The target surface covered by this binder was a patchwork of helices, loops and a strand, with hydrophobic side chains set among charged ones. It belonged to a PTS EIIA type-2 domain-containing protein from Bacteria candidate phyla, and the binder was a nanobody. All structures and binding outcomes here were computed, not measured.

Target sequence: MLMYIKDFLSKKAIEPKLKARTKEEVLEELTSLLEKTGKLRDKKEFLKVIEEREELGSTGIGYNVAIPHARSSGIKSLVGAIGISKKGIDFDALDKEPVHLFFILGAPKDAAGNYLKALATVSRFLRHRKYHQSLLEAETLENILEIVQKEAI

Starting nanobody: QVQLVESGGGSVQAGGSLRLSCAASGNVYGIYGVGWFRQAPGKEREGVAALLKLALKTYYADSVKGRFTVSLDNAKNTVYLQMNSLKPEDTALYYCAAAEDGDYDTLKLPSEYEYWGQGTQVTVSA

Structure prediction before any mutation:
């Protein structure tokens, strides 16, 4: 079964203009986006696990992209959120550049297979030159939705 | 556009240890997974270990579990294979490989890898 970004990203979890200015602030803001989906059972538990994952090595994978992610008892079902920072955030990225594109991913602890598939799907999407460029240029929720819907075609 | 160079091979007596290195250069931020493979004379190339860089998820063949450890040094763009308690059966040409995409279940398959190193020989004497 092919997996697409739209399968775990809702319009409620899209923020074209993140307000965060620091790594801690952006993880909190992205987690609050996930909360809007109704799929967060325990916000504090999920944020703790996300921070623990970041301590093992930054999820700022290069190209102005970060993919904070974790499995947690604080998540009801596989869910993602996307946020764009126009000014960029120092996220301790592996290429030492600021991060502008954020995709946070959460899953329950018993969803290991679907979680790994979703993480691969997000990585492929954000590394794809066309989608990456379009997301950096996006200014509205509708701009981002169109890009996500084109990925599914 | 990714180049992989293995090093660290050599000869060792059974029970010994070796550490293989795989230095990556070029467009390394596009790499999703790294795998170690080996090929003994007259045998097919087989998967030994793999690492998904983003997920921090590892795979090991049953024959090496508990003896081999794969690790990553992002600052040096280098993946290591620490081989302990070596056996004569571990004698082979060892290859490092990298993939731009893939699922955990498929990263044990050589066909899923786009980039390959030249190989480094490991010889374990009885």
């Amino acid at each position: 079964m092919l997996m697409y970004i739209k399968d775990f990203l809702s319009k409620k979890a899209i923020e074209p203009k993140l307000k965060a200015r620091t790594k801690e602030e952006v993880l909190e803001e992205l987690t609050s986006l996930l909360e809007k989906t109704g799929k967060l059972r325990d916000k504090k538990e999920f944020l703790k696990v996300i921070e623990e994952r970041e301590e093992l090595g930054s999820t700022g994978i290069g190209y102005n992209v970060a993919i904070p992610h974790a499995r947690s008892s604080g998540i009801k079902s596989l869910v993602g959120a996307i946020g764009i920072s126009k000014k960029g955030i120092d996220f301790d990225a592996l290429d030492k550049e600021p991060v502008h594109l954020f995709f946070i991913l959460g899953a329950p602890k018993d969803a290991a297979g679907n979680y790994l598939k979703a993480l691969a799907t997000v990585s492929r999407f954000l590394r794809h030159r066309k989608y990456h460029q379009s997301l950096l240029e996006a200014e509205t929720l509708e701009n981002i939705l169109e890009i996500v819907q084109k990925e599914a075609i | 556009q990714v180049q992989l160079v293995e090093s660290g091979g050599g000869s060792v007596q059974a029970g010994g240890s070796l550490r293989l290195s795989c230095a990556a250069s070029g467009n390394v931020y596009g790499i999703y997974g790294v795998g170690w493979f080996r090929q003994a004379p007259g045998k097919e190339r087989e998967g030994v270990a793999a690492l998904l860089k983003l997920a921090l998820k590892t795979y090991y063949a049953d024959s090496v579990k508990g003896r081999f450890t794969v690790s990553l040094d992002n600052a040096k763009n280098t993946v290591y294979l620490q081989m302990n308690s070596l056996k004569p059966e571990d004698t082979a040409l060892y290859y490092c490989a990298a993939a731009e995409d893939g699922d955990y279940d498929t990263l044990k398959l050589p066909s899923e890898y786009e980039y390959w190193g030249q190989g480094t020989q490991v010889t374990v004497s009885a």

Numbering ran sequentially along each chain, without an antibody scheme. Every change was made in the binder, on the best design so far.

## Trial 1: positions 101 and 102

D101->V and G102->N, in CDR3, were predicted to be very harmful. D101 had formed a salt bridge with target R124, which valine cannot do, while G102 had only grazed target A120. No reliable pose emerged, so neither change could be blamed alone.

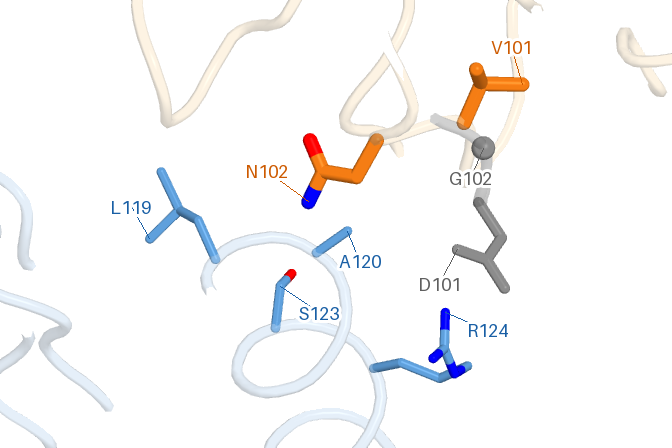
D101->V and G102->N overlaid on the earlier pose near target A120 and R124, with old side chains gray, new ones orange and target residues blue. Dashes in these pictures mark polar contacts in a single prediction; the discussion ignores those that don't recur across predictions.

## Trial 2: positions 56 and 102

With L56->R and G102->I, predicted affinity was far lower, and the pose was uncertain. Binder L56, in CDR2, had rested against target R53 and L56. Arginine may have repelled R53, or isoleucine may have crowded the glycine's spot.

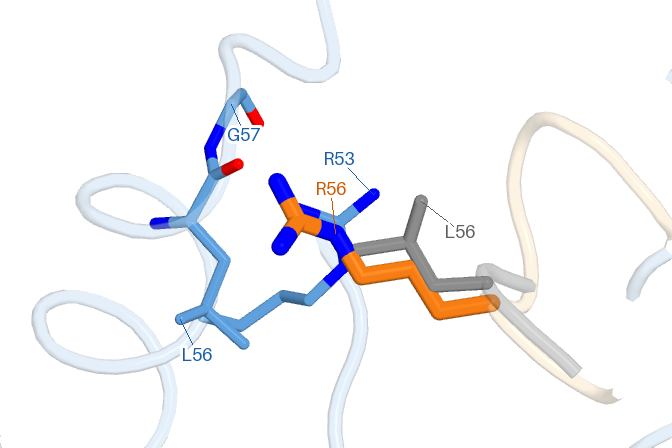
L56->R overlaid on the earlier pose near target R53 and L56.

## Trial 3: positions 30 and 54

The calculation strongly disfavored G30->Y with L54->A and found no dependable pose. G30, in CDR1, had brushed target Y63 and R127. L54, in CDR2, had nestled among target T59, I67, H69 and L119, its backbone hydrogen-bonded to target R53 and H69. Alanine probably underfilled that pocket, though the bulky tyrosine may also have mattered.

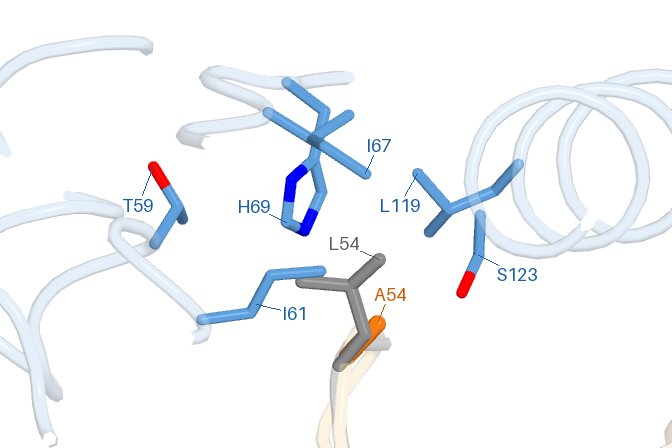
L54->A overlaid on the earlier pose among target T59, I67, H69 and L119.

## Trial 4: positions 32 and 57

Y32->V and K57->Y were together predicted to be helpful. In CDR1, valine traded the tyrosine's contacts with target A120 and S123 for one with R127. In CDR2, K57 had lacked a steady partner, whereas Y57 lay against target L116. In CDR3, D103 gained a salt bridge to target R124, D105 gained one to target K117, and Y104 also met that lysine. Both changes were carried forward.

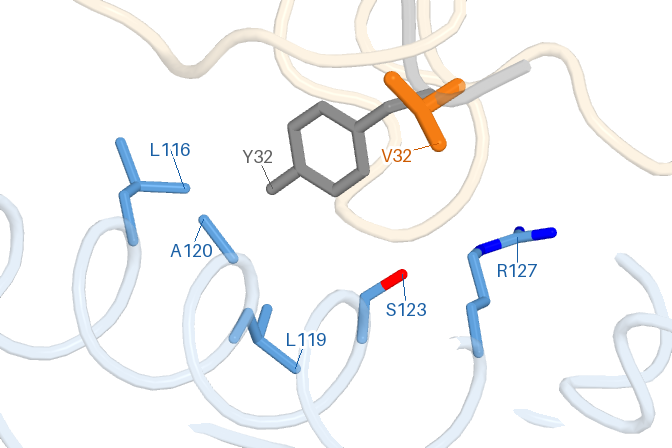
Y32->V near target A120, S123 and R127.

## Trial 5: positions 29 and 102

Y29->R with G102->N gave much lower predicted affinity and no trustworthy pose. The ring of Y29, in CDR1, had covered target Y63, L94 and D95, a patch that flexible, charged arginine might fit poorly. Yet G102, lightly touching target A120 and R124, had also been replaced, leaving the cause open.

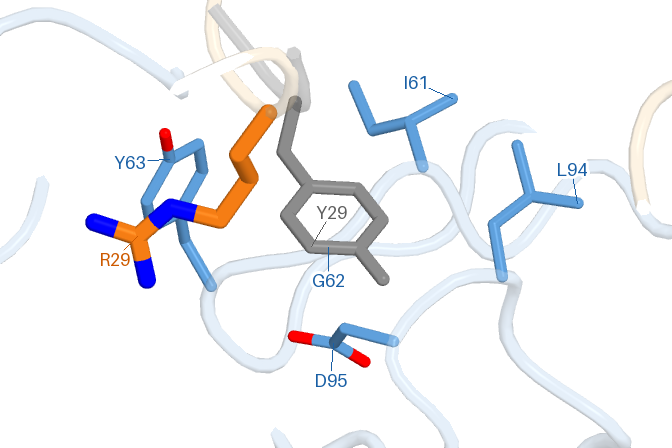
Y29->R overlaid on the earlier pose near target Y63, L94 and D95.

## Trial 6: position 27

N27->M, in CDR1, was predicted to be harmless but brought no gain, and was not kept. A hydrogen bond to target Y63 gave way to a glancing contact, suggesting that the bond contributed little.

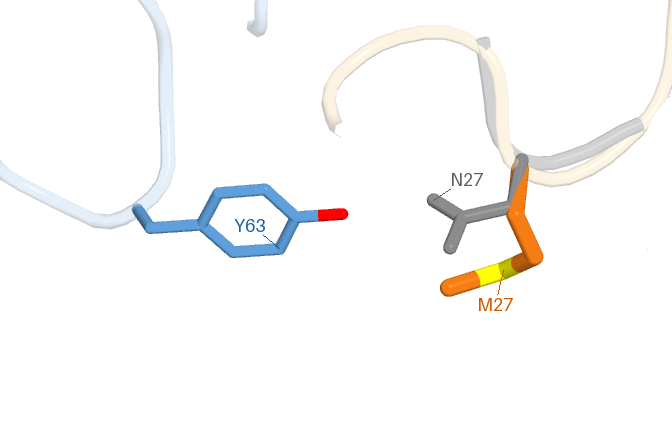
N27->M beside target Y63.

## Trial 7: positions 29 and 54

Y29->L and L54->F were heavily disfavored by the calculation, with no convincing pose. Both kept a hydrophobic side chain but altered its shape. Leucine may have covered less of target Y63 and L94, or phenylalanine may have overfilled the pocket by target T59 and H69.

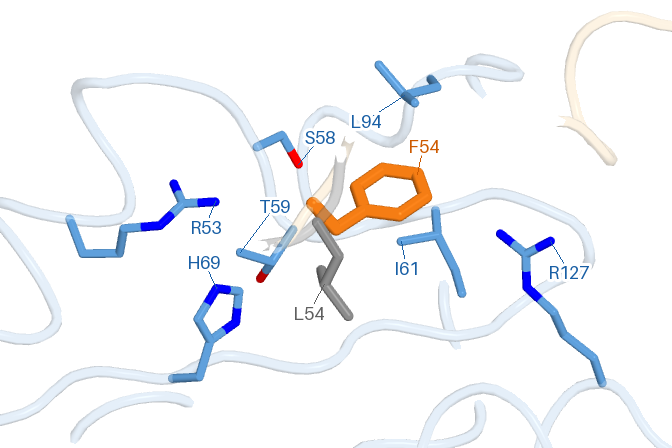
L54->F near target R53, T59 and H69.

## Trial 8: position 32

With V32->Y, predicted affinity was higher, and the change was kept. Valine had leaned on target R127; the restored tyrosine lay across target A120 and S123 and hydrogen-bonded to the A120 backbone. This apparently outweighed losing the bridge from binder D103 to target R124. Only K57->Y now distinguished the design from the start, so the earlier gain was attributable to it.

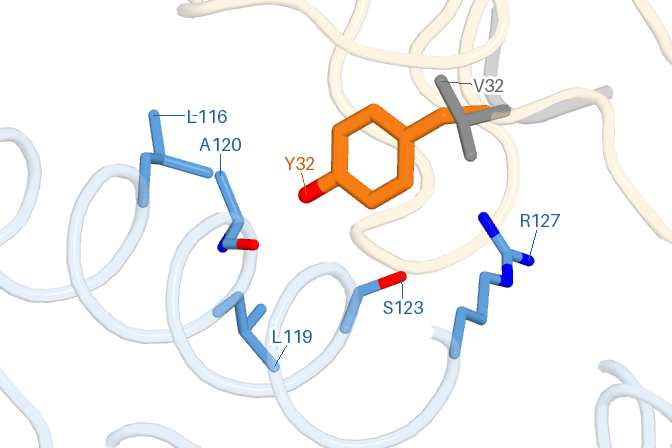
V32->Y near target A120, S123 and R127.

## Trial 9: positions 32 and 56

Y32->F and L56->R were predicted to be strongly harmful. Without a hydroxyl, F32 still touched target A120 but lost the hydrogen bond and the S123 contact. R56 kept the leucine's contacts and hydrogen-bonded to the backbone of target L56, but put positive charge near target R53. Either drawback could have outweighed that bond and a new one from the binder's G30 backbone to target R127.

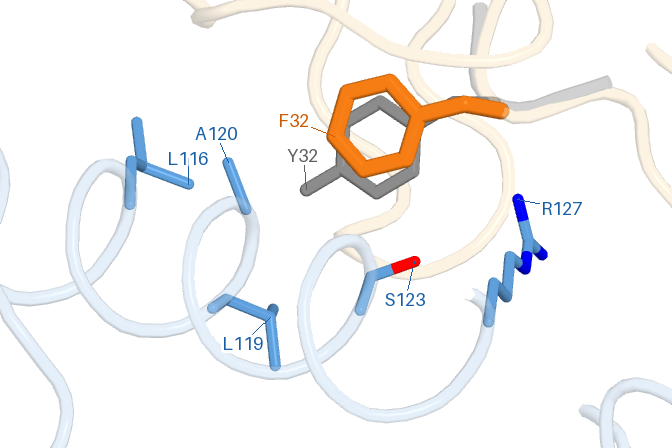
Y32->F near target A120 and S123.

## Trial 10: positions 57 and 103

The calculation disfavored Y57->F with D103->E. F57 still lay against target L116. D103 had been paired with target K117, but the longer glutamate turned to target R124, and binder D105 lost its K117 bridge too. Although the binder's G30 backbone gained a bond to target R127, leaving the lysine unpaired or removing the hydroxyl may have cost more.

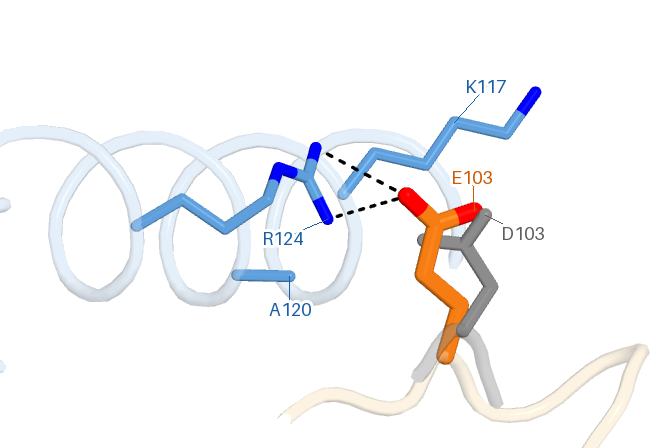
D103->E near target K117 and R124.

## Trial 11: position 27

N27->Y left predicted affinity about the same and was not adopted. Like methionine, tyrosine merely skimmed target Y63 where asparagine had hydrogen-bonded. Elsewhere, binder E100 gained a backbone bond to target R127, while binder Y29 lost its bond to the target L94 backbone.

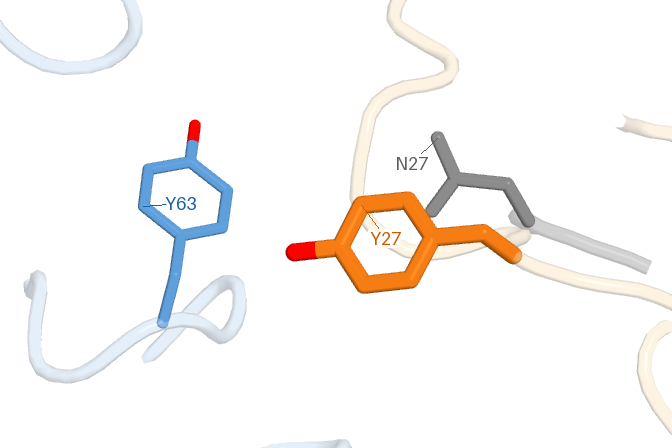
N27->Y beside target Y63.

## Trial 12: position 100

E100->D, in CDR3, was predicted to be harmful. Glutamate had scarcely reached target R127, while the shorter aspartate hydrogen-bonded to it through its own backbone. These contacts did not explain the loss.

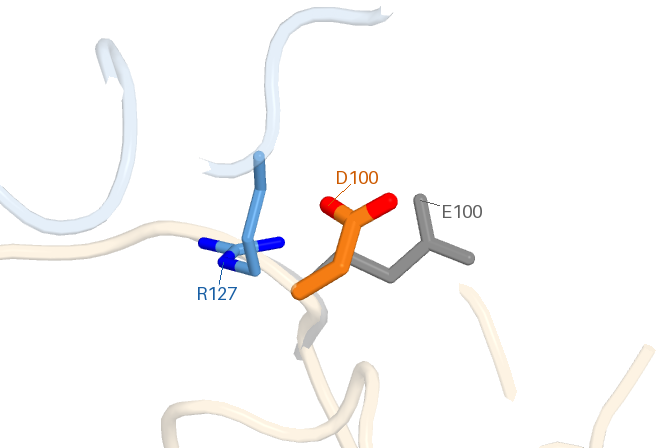
E100->D beside target R127.

## Trial 13: position 57

Predicted affinity was far lower with Y57->E. Glutamate formed a salt bridge with target R71, but the contact with target L116 disappeared, as did the bridge from binder D105 to target K117. Since lysine had also missed L116, this spot seemed to suit a ring better than either charge.

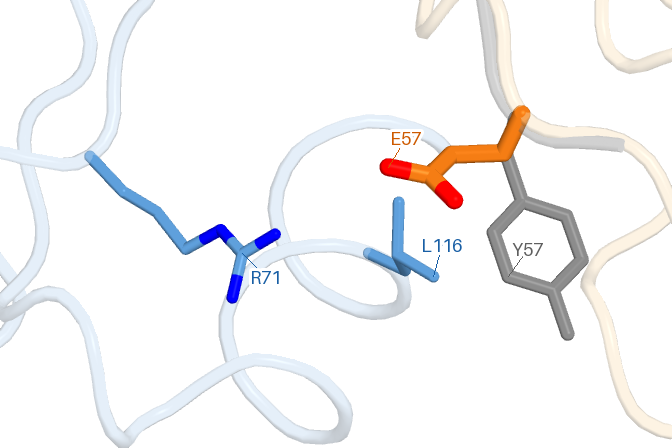
Y57->E near target R71 and L116.

## Trial 14: positions 56 and 103

L56->F and D103->K were sharply disfavored by the calculation, and the pose was unresolved. Lysine replaced the acidic partner of target K117 with a like charge, a plausible source of repulsion. Phenylalanine may also have been too bulky against target R53 and L56.

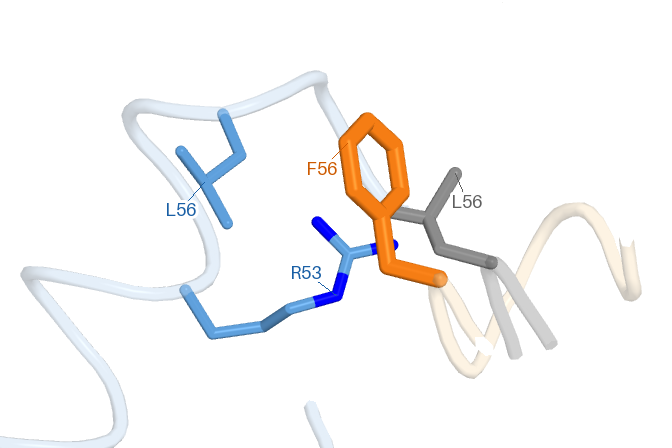
L56->F near target R53 and L56.

## Trial 15: positions 54 and 105

L54->Q with D105->E was predicted to be very harmful and yielded no credible pose. Glutamine brought a polar amide to the pocket lined by target I67 and L119, while glutamate lengthened a side chain already paired with target K117. Either could have spoiled the fit.

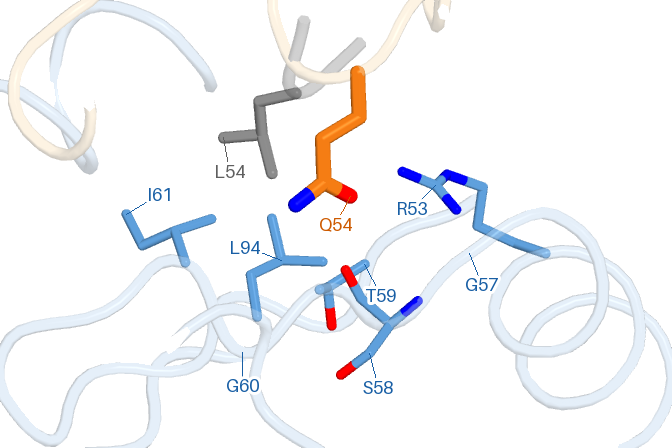
L54->Q overlaid on the earlier pose near target R53, T59 and I61.

## The resulting design

The best design overall came from trial 8 and differed from the start only by K57->Y. Its predicted affinity was far higher, and its interface was modelled with confidence.

Final nanobody: QVQLVESGGGSVQAGGSLRLSCAASGNVYGIYGVGWFRQAPGKEREGVAALLKLALYTYYADSVKGRFTVSLDNAKNTVYLQMNSLKPEDTALYYCAAAEDGDYDTLKLPSEYEYWGQGTQVTVSA

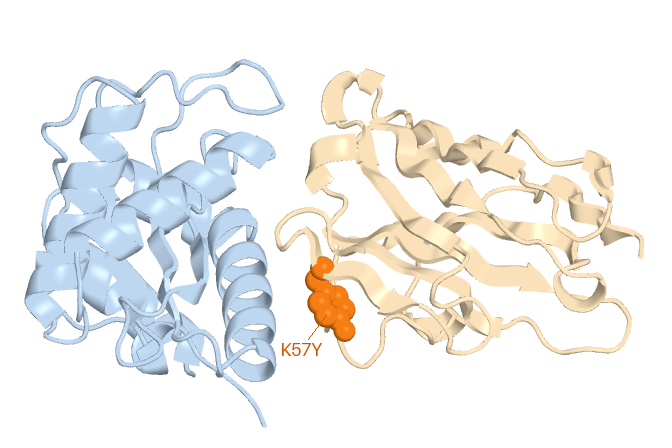
The final complex, with the target pale blue, the binder pale orange and the changed side chain, Y57, as orange spheres.

## What this target wanted

The predictions most clearly favored two binder tyrosines: one at 57 against target L116, and one at 32 across target A120 and S123, its hydroxyl available for hydrogen bonding. The favored design also set Y29 on the target's Y63 loop patch, L54 in the pocket by target I67 and L119, L56 against target R53 and L56, and Y104 along target G113, L116 and K117. Its aspartates met the target's basic helix, D101 pairing with R124, and D103 and D105 with K117. Binder positions 29, 54, 56, 101, 103 and 105 were changed only alongside others, so their individual needs remained inferences.

Position 27 tolerated both replacements. The predictions argued against charge at 57 and shortening E100, and more tentatively against replacing G102, reshaping L54, or placing positive charges near target R53 and K117.